The target here is Doc (death on curing protein), the toxin half of a bacterial toxin-antitoxin pair, and the binder is a nanobody. Every pose, contact and outcome below is computed, not measured: each swap is judged by how a structure prediction model scores its interface against that of the design it came from. Whether any of these designs really binds is unknown.

Target sequence: MTVEPRFISWDDALVIHEDSLLNYGGRIGLPHPGHLESALDAPRNLYLYECHEDDDRPAIALLAAAYWVHLALAHAFADGNKRVGFSSAVLFLYTNGYELEIDPDEAYDLGIAVAEREIDRGRLAKRLEPSLTALED

Starting nanobody: QVQLVESGGGLVQAGGSLRLSCAASGFTFIIARSAWYRQAPGKEREWVAAIDFLGGETKYADSVKGRFTISRDNAKNTVYLQMNSLKPEDTAVYYCYVRFLGRYWGQGTQVTVSA

The two are predicted to dock like this:
């Protein structure tokens, strides 16, 4: 990538989590704040140390998938971890100039597959990449 | 599934005000982009105002700048259009528009501004 991506912040994740509870219910709480920190660090570490993509699209898809997988599996929050993972990935894409265009039922199925460890970060990224649309002016 | 429900339209005299609401459900609203469009009889649908995710930047069509204000309440999953100093030429059906995993339109709400 030629430009450093804008990463998802701690406050972004908390806002997404609160929104998830307001709309879908669940228990309030962040019982494992260290897990949240680690999950949010993983996409930055992937960018700094592992991503060698010259093309922005494959690289951005991989980083979005990293947010999704690491947050969904971190169990940082009492409830809503799947939705925090998914929503953080979508927010990351939008902030970095991409939209994710995907059937909501398929997005739900992907979320289940992530939570059950049936799809890993690399395969998720390859599935997301063709569904990204670059934002125009 | 994504649903958008507009409300707040009606009949108002020129110079008056209306506040349109668009209540959204079935998605994570804070990461959606939202806009209002309008369509007058015999004319094409035109963009009016937009607001970015997380309550970010707002933008307005020149014809409404200074009179209309778009806003959002993320806790209520609702986008608003405050319309002040209304003119007869603002008469149209107003549509809520959301981009989130796709493109979604509301059913529209009629605004009629009488002379």
């Amino acid at each position: 990538m030629t430009v450093e991506p804008r990463f998802i912040s701690w406050d972004d994740a908390l806002v997404i989590h609160e929104d998830s509870l307001l709309n879908y219910g669940g228990r309030i709480g962040l019982p494992h704040p260290g897990h949240l920190e680690s999950a949010l660090d993983a996409p930055r570490n992937l960018y700094l140390y592992e991503c060698h993509e010259d093309d922005d699209r494959p690289a951005i898809a991989l980083l979005a998938a990293a947010y999704w997988v690491h947050l969904a599996l971190a169990h940082a929050f009492a409830d809503g971890n799947k939705r925090v993972g998914f929503s953080s990935a979508v927010l990351f894409l939008y902030t970095n100039g991409y939209e994710l265009e995907i059937d909501p039922d398929e997005a739900y199925d992907l979320g289940i597959a992530v939570a059950e460890r049936e799809i890993d970060r690399g395969r998720l990224a390859k599935r997301l990449e063709p569904s990204l649309t670059a934002l125009e002016d | 599934q994504v649903q958008l429900v507009e409300s707040g339209g009606g009949l108002v005299q020129a110079g008056g005000s209306l506040r349109l609401s668009c209540a959204a459900s079935g998605f994570t609203f804070i990461i959606a982009r939202s806009a209002w469009y309008r369509q007058a009889p015999g004319k094409e649908r035109e963009w009016v105002a937009a607001i970015d995710f997380l309550g970010g930047e707002t933008k307005y069509a020149d014809s409404v700048k200074g009179r209309f204000t778009i806003s959002r309440d993320n806790a209520k999953n609702t986008v608003y259009l405050q319309m002040n100093s209304l003119k007869p030429e603002d008469t149209a059906v107003y549509y809520c528009y959301v981009r989130f995993l796709g493109r979604y339109w509301g059913q529209g709400t009629q605004v009629t501004v009488s002379a």

Residues are numbered straight along each chain, so don't expect standard antibody numbering.

In the starting pose, the nanobody lies across a mostly helical face of Doc. From CDR1, binder Ile30 sits against target Val15, Ile16 and Asp19, while Ile31 meets Ser87, Val90 and Leu91, and Thr28 hydrogen-bonds to Ser87. From CDR2, Phe53 covers Leu91 and Tyr94, with Leu54 also on Leu91. CDR3 brings Arg99, in a salt bridge with target Glu99, then Phe100 against Phe86, and Leu101 in among Phe86, Leu100 and Ile102. Framework residue Asn77 adds a hydrogen bond to Asn23. So it's a greasy middle with a charged edge. Each candidate below changes the running best at that point, which at first is this starting design.

## Candidate 1: R33H

Tried R33H; binding to the target drops, per model. The starting design stays the running best. Arg33 is in CDR1 and has only a marginal contact with target Leu135. With His33 the model no longer gives a pose it trusts, so there are no new contacts to read. One plausible reason is charge: Arg is firmly positive, His mostly neutral, and this side of Doc carries acidic residues such as Glu99.

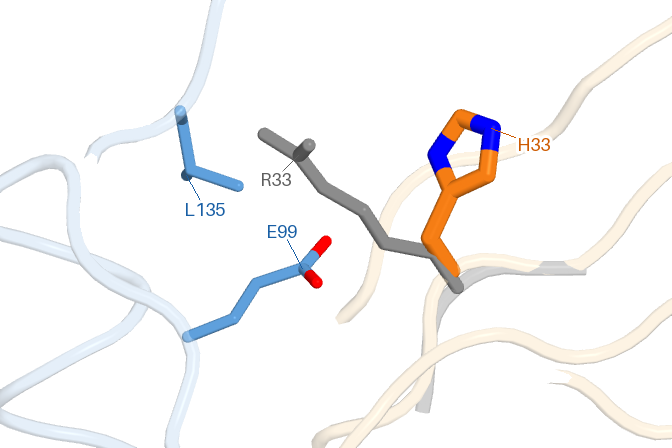
R33H laid onto the earlier design's pose, with target Glu99 and Leu135 (old side chain gray, new one orange, target residues blue). These views use one predicted model apiece and draw its polar contacts as dashes; the text goes by what most predictions agree on, which may be fewer bonds.

## Candidate 2: L101M

If L101M is tested, it should come out level with the running best, so it isn't carried forward. Leu101 sits in CDR3 against target Phe86, Leu100 and Ile102. Met101 keeps the first two and loses Ile102, while the backbone of binder Arg99 picks up a hydrogen bond to Tyr94. Met is also flexible and nonpolar, which probably explains why this pocket tolerates it.

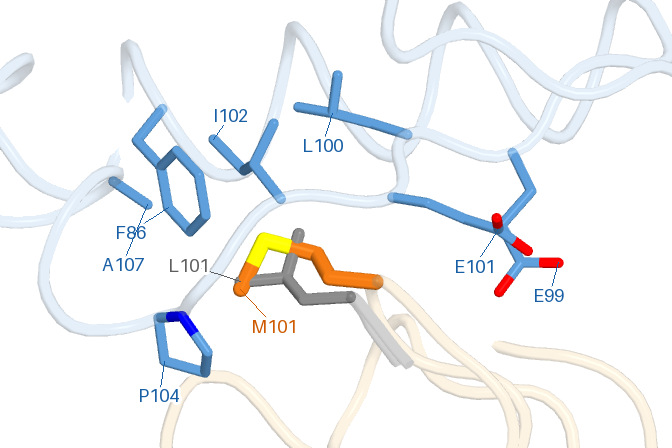
L101M in CDR3, with target Phe86, Leu100, Ile102 and Pro104 among the residues drawn.

## Candidate 3: L101W

On the matter of L101W, binding suffers, the model predicts, and the running best doesn't change. It's the same CDR3 position and the same three target neighbours, but with Trp101 the pose is no longer reliable. Trp is nonpolar too, so greasiness can't be the issue; its bulk is the likelier problem, since the slimmer Met was tolerated.

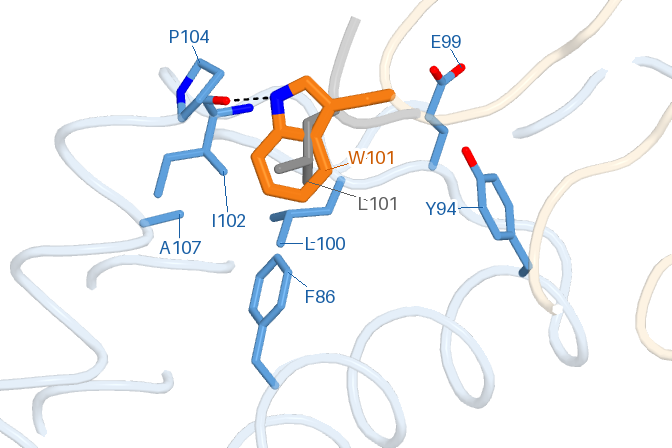
L101W in CDR3, with target Phe86, Tyr94, Leu100 and Ile102 among the residues drawn.

## Candidate 4: A32S/R33A

A32S/R33A is a predicted loss for binding, and the starting design remains the one to build on. Both residues are in CDR1. Ala32 has no steady contact with Doc, and Arg33 has just its light touch on Leu135. The pose becomes uncertain with both swapped. Losing the positive charge at 33 may be what hurts, as His33 would suggest, but the two swaps came together and can't be separated here.

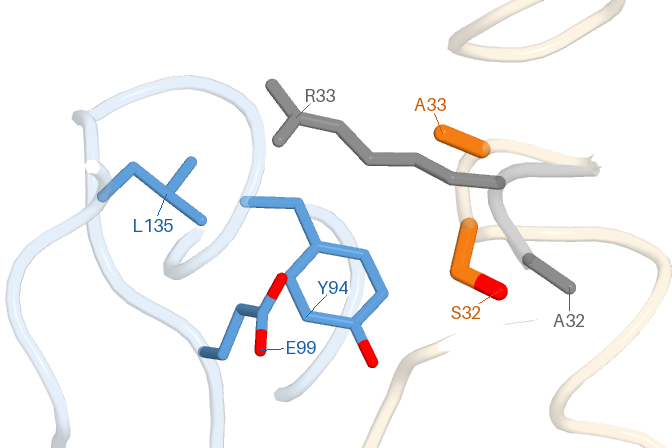
A32S/R33A laid onto the earlier design's pose, with target Tyr94, Glu99 and Leu135.

## Candidate 5: F29G/R33S

All told, the F29G/R33S variant is predicted to bind the target more weakly, so it is dropped. Phe29, in CDR1, grazes target Asp19, and Arg33 grazes Leu135. Neither replacement has a dependable contact in the model. Gly29 removes a whole aromatic side chain and Ser33 removes a charge. Either could be responsible, and nothing here says which.

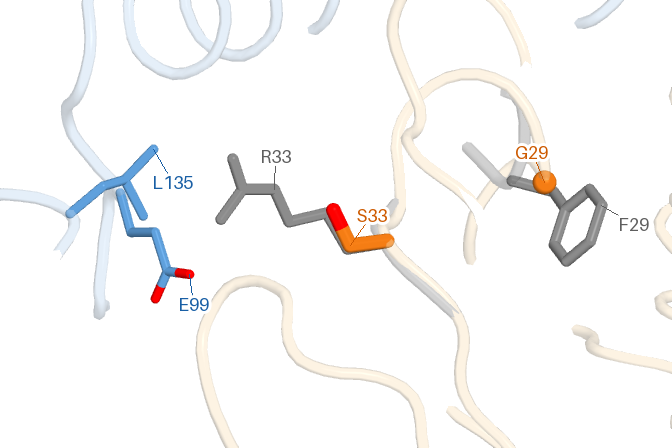
F29G/R33S laid onto the earlier design's pose, with target Glu99 and Leu135.

## Candidate 6: T28H

Tried T28H; binding to the target holds steady, per model, and the running best stays put. Thr28, in CDR1, starts with a hydrogen bond to target Ser87. His28 gives that up and turns to a different patch: a hydrogen bond to Asp19, contact with Asn23 and Tyr24, and a backbone hydrogen bond to Tyr24. Binder Leu54 also reaches Asp12. That's a longer contact list for no predicted gain, perhaps because one set of polar contacts is simply traded for another.

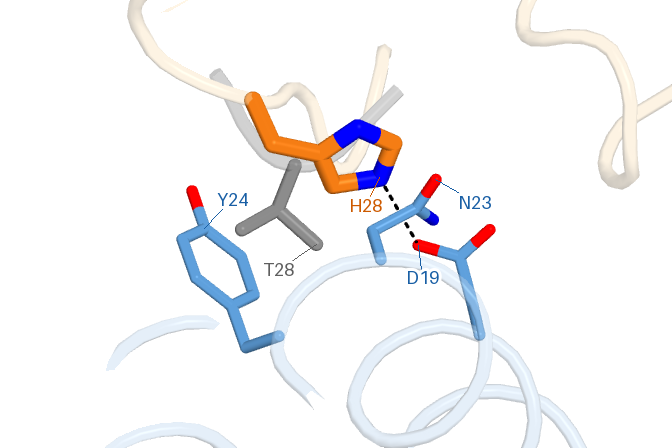
T28H with the old binder laid onto the new pose, and target Asp19, Asn23 and Tyr24.

## Candidate 7: F53E

If F53E is tested, it should come out behind the running best, and it goes no further. Phe53 is in CDR2, lying over target Leu91 and Tyr94. With Glu53 the model loses confidence in the pose. A negative charge facing Leu91 is a poor match, which probably accounts for the drop.

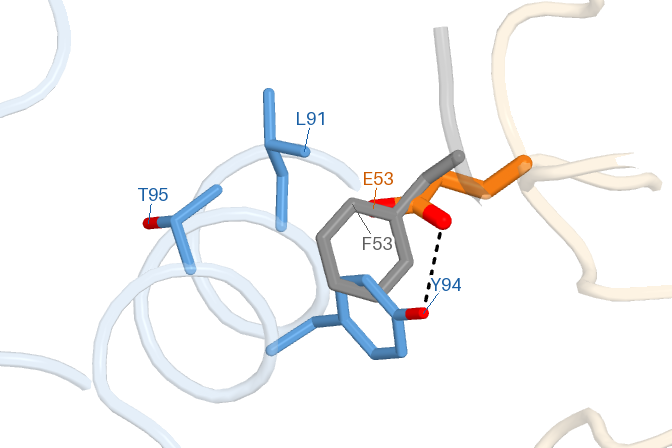
F53E in CDR2, with target Leu91, Tyr94 and Thr95.

## Candidate 8: R33K

On the matter of R33K, binding is unaffected, by prediction, and the starting design is kept. Lys33 has the same slight contact with target Leu135 that Arg33 had. Elsewhere, binder Phe53 now touches Thr95, and the backbone of Arg99 hydrogen-bonds to Tyr94. Lys keeps the positive charge, and that fits the idea that charge is what matters at 33.

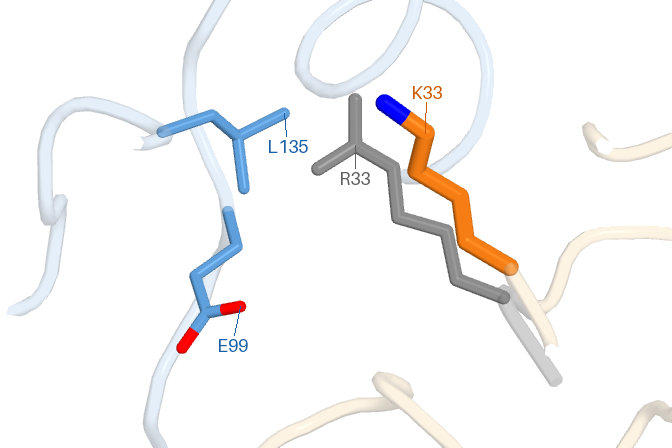
R33K in CDR1, with target Glu99 and Leu135.

## Candidate 9: I30H

I30H is a predicted loss for binding, and the running best is unchanged. Ile30, in CDR1, nestles against target Val15, Ile16 and Asp19. His30 leaves the model without a trustworthy pose. Two of those three neighbours are aliphatic, so a polar ring is likely a worse partner for them than Ile.

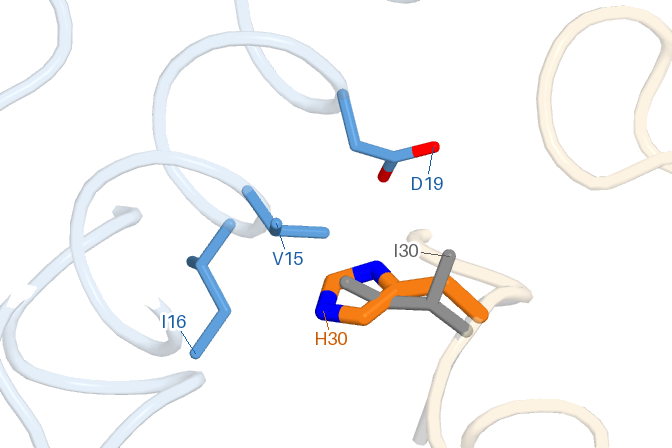
I30H laid onto the earlier design's pose, with target Val15, Ile16 and Asp19.

## Candidate 10: F100W

All told, the F100W variant is predicted to bind the target more strongly, and it becomes the running best. Phe100, in CDR3, rests on target Phe86 alone. Trp100 keeps Phe86 and adds Pro104. The rest of the loop gains too: a backbone hydrogen bond from Arg99 to Tyr94, and backbone-to-backbone hydrogen bonds from Leu101 to Leu100 and Ile102. The larger aromatic surface is a reasonable explanation for the extra reach.

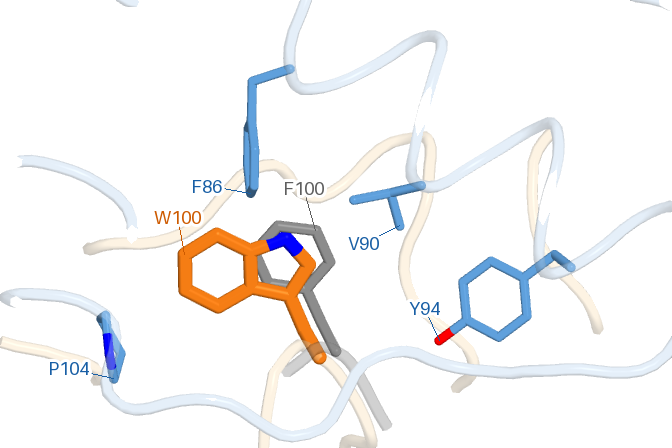
F100W in CDR3, with target Phe86, Val90, Tyr94 and Pro104.

## Candidate 11: R99V/L101P

Tried R99V/L101P; binding to the target drops, per model, and by a large margin. The F100W design stays the running best. Before the swaps, Arg99 has its salt bridge with target Glu99 and a backbone hydrogen bond to Tyr94. Leu101 touches Phe86, Leu100, Ile102 and Pro104 and pairs backbone-to-backbone with Leu100 and Ile102. Afterwards no reliable pose is left. Val can't form a salt bridge, and Pro lacks the backbone N-H that other residues can offer, so both swaps may contribute; their shares can't be told apart.

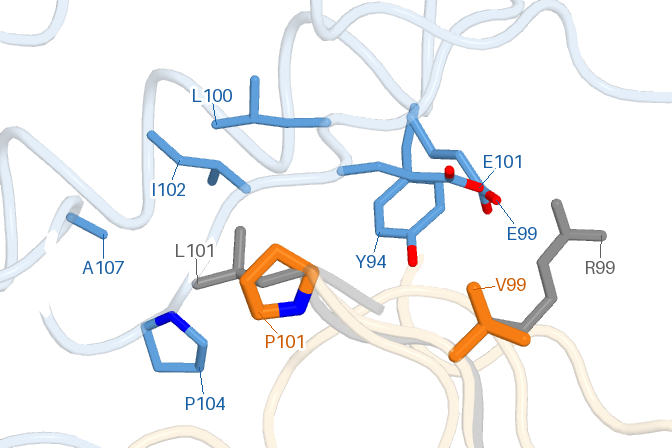
R99V/L101P laid onto the earlier design's pose, with target Tyr94, Glu99, Leu100 and Ile102 among the residues drawn.

## Candidate 12: I30V/F53W

If I30V/F53W is tested, it should come out level with the running best, so it isn't adopted. In CDR1, Val30 holds target Val15 and Asp19 and also meets Ile16. In CDR2, Trp53 keeps the same three neighbours as Phe53: Leu91, Tyr94 and Thr95. Two contacts disappear elsewhere, Leu101's backbone pairing with Leu100 and a salt bridge between binder Arg103 and target Glu101. Both swaps are like for like, nonpolar for nonpolar, which suits a level result.

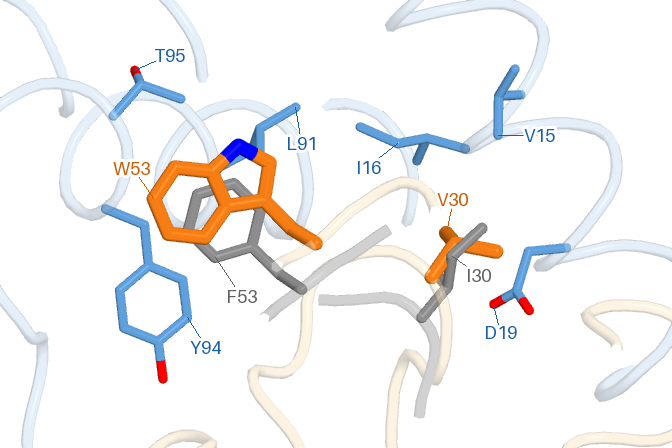
I30V/F53W, with target Val15, Ile16, Asp19, Leu91, Tyr94 and Thr95.

## Candidate 13: G26L/S34L

On the matter of G26L/S34L, binding improves, the model predicts, and the pair joins F100W in the running best. Neither Gly26 nor Ser34, both in CDR1, has a steady contact with Doc beforehand. Leu26 gains a backbone hydrogen bond to target Tyr24; Leu34 still has no contact. Nearby, Phe27 now meets Phe86 and Pro104, and Thr28 meets Phe86. The costs are Asn77's bond to Asn23, Arg99's backbone bond to Tyr94, and Trp100's contact with Phe86. The gain may come from a resettled CDR1, but which Leu matters is unresolved.

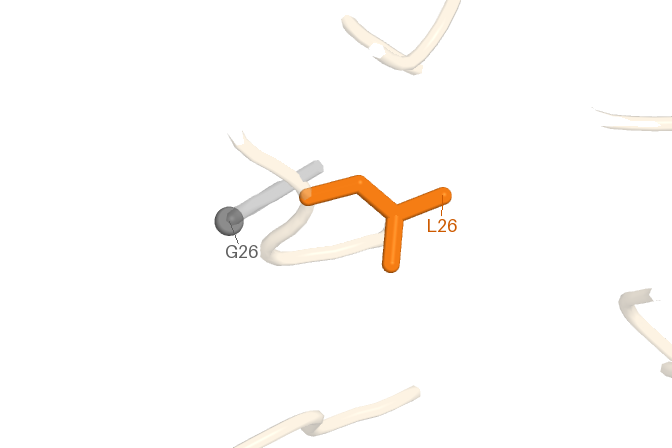
G26L in CDR1, where no target residue is close enough to be drawn.

## Candidate 14: F53A

F53A is a predicted gain for binding, and it is carried forward as part of the new running best. Phe53, in CDR2, had been covering target Leu91 and Tyr94, whereas Ala53 only brushes Leu91. In exchange, binder Leu101 reaches Val90 and Arg103 forms a salt bridge with Glu101. On contacts at position 53 alone this looks like a step back, so the explanation is tentative: the smaller side chain may let the neighbouring loops settle better.

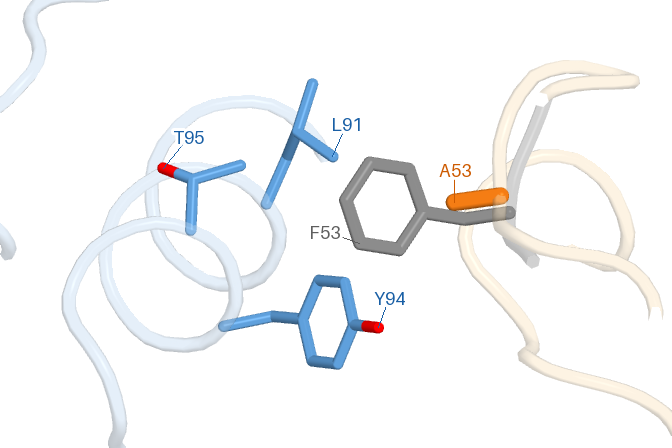
F53A in CDR2, with target Leu91, Tyr94 and Thr95.

## Candidate 15: R33M

All told, the R33M variant is predicted to bind the target far more weakly, and the running best stays as it was. By now Arg33 leans on target Tyr94, and Met33 does the same. What goes missing is Leu101's backbone pairing with Ile102 and Arg103's salt bridge with Glu101. Met is long but uncharged, so this again points to the positive charge as the feature that counts.

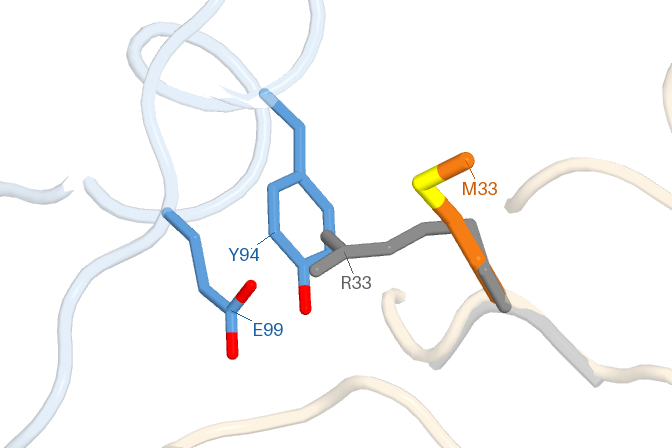
R33M in CDR1, with target Tyr94 and Glu99.

## Candidate 16: L54A

Tried L54A; binding to the target drops, per model, and heavily. It is not kept. Leu54, in CDR2, sits on target Leu91, and Ala54 has no steady contact at all. Arg33 does pick up a salt bridge with Glu99, but Arg103 loses its own with that residue, Phe27 lets go of Tyr108, and Leu101 lets go of Val90. Ala is probably too short to fill the space Leu occupied.

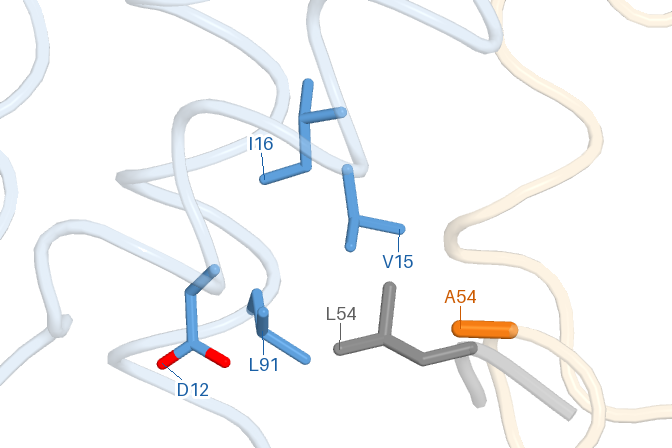
L54A in CDR2, with target Asp12, Val15, Ile16 and Leu91.

## Candidate 17: I31V

If I31V is tested, it should come out level with the running best, so Ile31 stays. Val31, in CDR1, holds the same target neighbours, Ser87 and Val90. The one listed loss is Leu101's contact with Val90. Ile and Val differ by a single carbon and are equally nonpolar, so a small effect is no surprise.

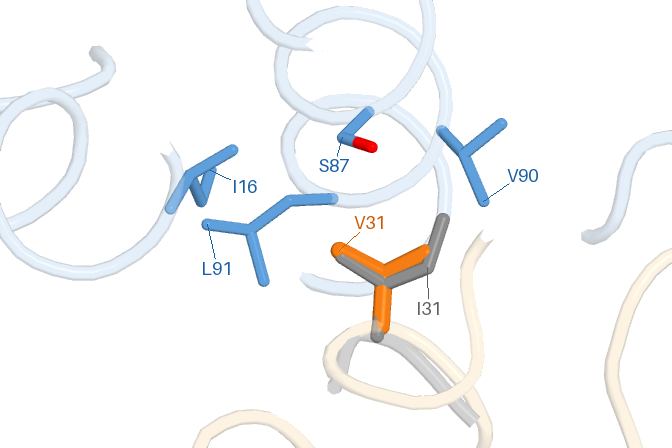
I31V in CDR1, with target Ser87, Val90 and Leu91 among the residues drawn.

## Where it ends up

The overall best is the design carrying F100W, G26L/S34L and F53A. It is predicted to be far better than the starting design, though the model is only moderately confident in its interface.

Final nanobody: QVQLVESGGGLVQAGGSLRLSCAASLFTFIIARLAWYRQAPGKEREWVAAIDALGGETKYADSVKGRFTISRDNAKNTVYLQMNSLKPEDTAVYYCYVRWLGRYWGQGTQVTVSA

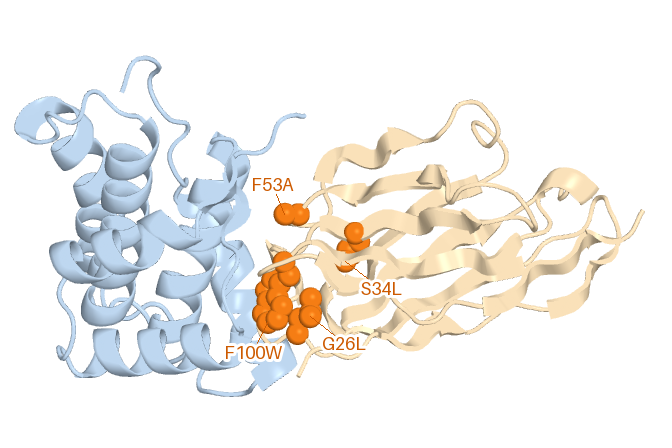
The whole final complex, target pale blue and binder pale orange, with the side chains that differ from the start as orange spheres.

## What this target wants from a binder

The predictions favor a nonpolar core with positive charge beside it. In CDR1, keep 30 and 31 aliphatic: Val31 comes out level with Ile, Val30 does so alongside F53W, and His30 loses. In CDR2, Leu54 looks essential against target Leu91, at least compared with Ala. Its neighbour 53 is different: small Ala beats Phe, Trp is level when paired with I30V, and Glu loses, so avoid a negative charge there and don't assume a big ring is needed.

In CDR3, a Trp at 100 is favored over Phe, and 101 wants a slim, flexible nonpolar side chain: Leu or Met, not Trp. Pro101 is best avoided too, though it was only tried with R99V.

For charge, keep Arg or Lys at 33; His and Met both lose on their own, and Ala and Ser lose in pairs. Arg99 and Arg103 face target Glu99 and Glu101 in the final pose and are worth keeping, although Arg99 was only changed alongside Leu101 and Arg103 never was. Leu at 26 and 34 helps as a pair, with the credit unassigned. Position 28 seems forgiving, with Thr and His level.

The broader lesson is that counting contacts isn't enough. T28H gains several and goes nowhere, while F53A gives up a good one and moves ahead.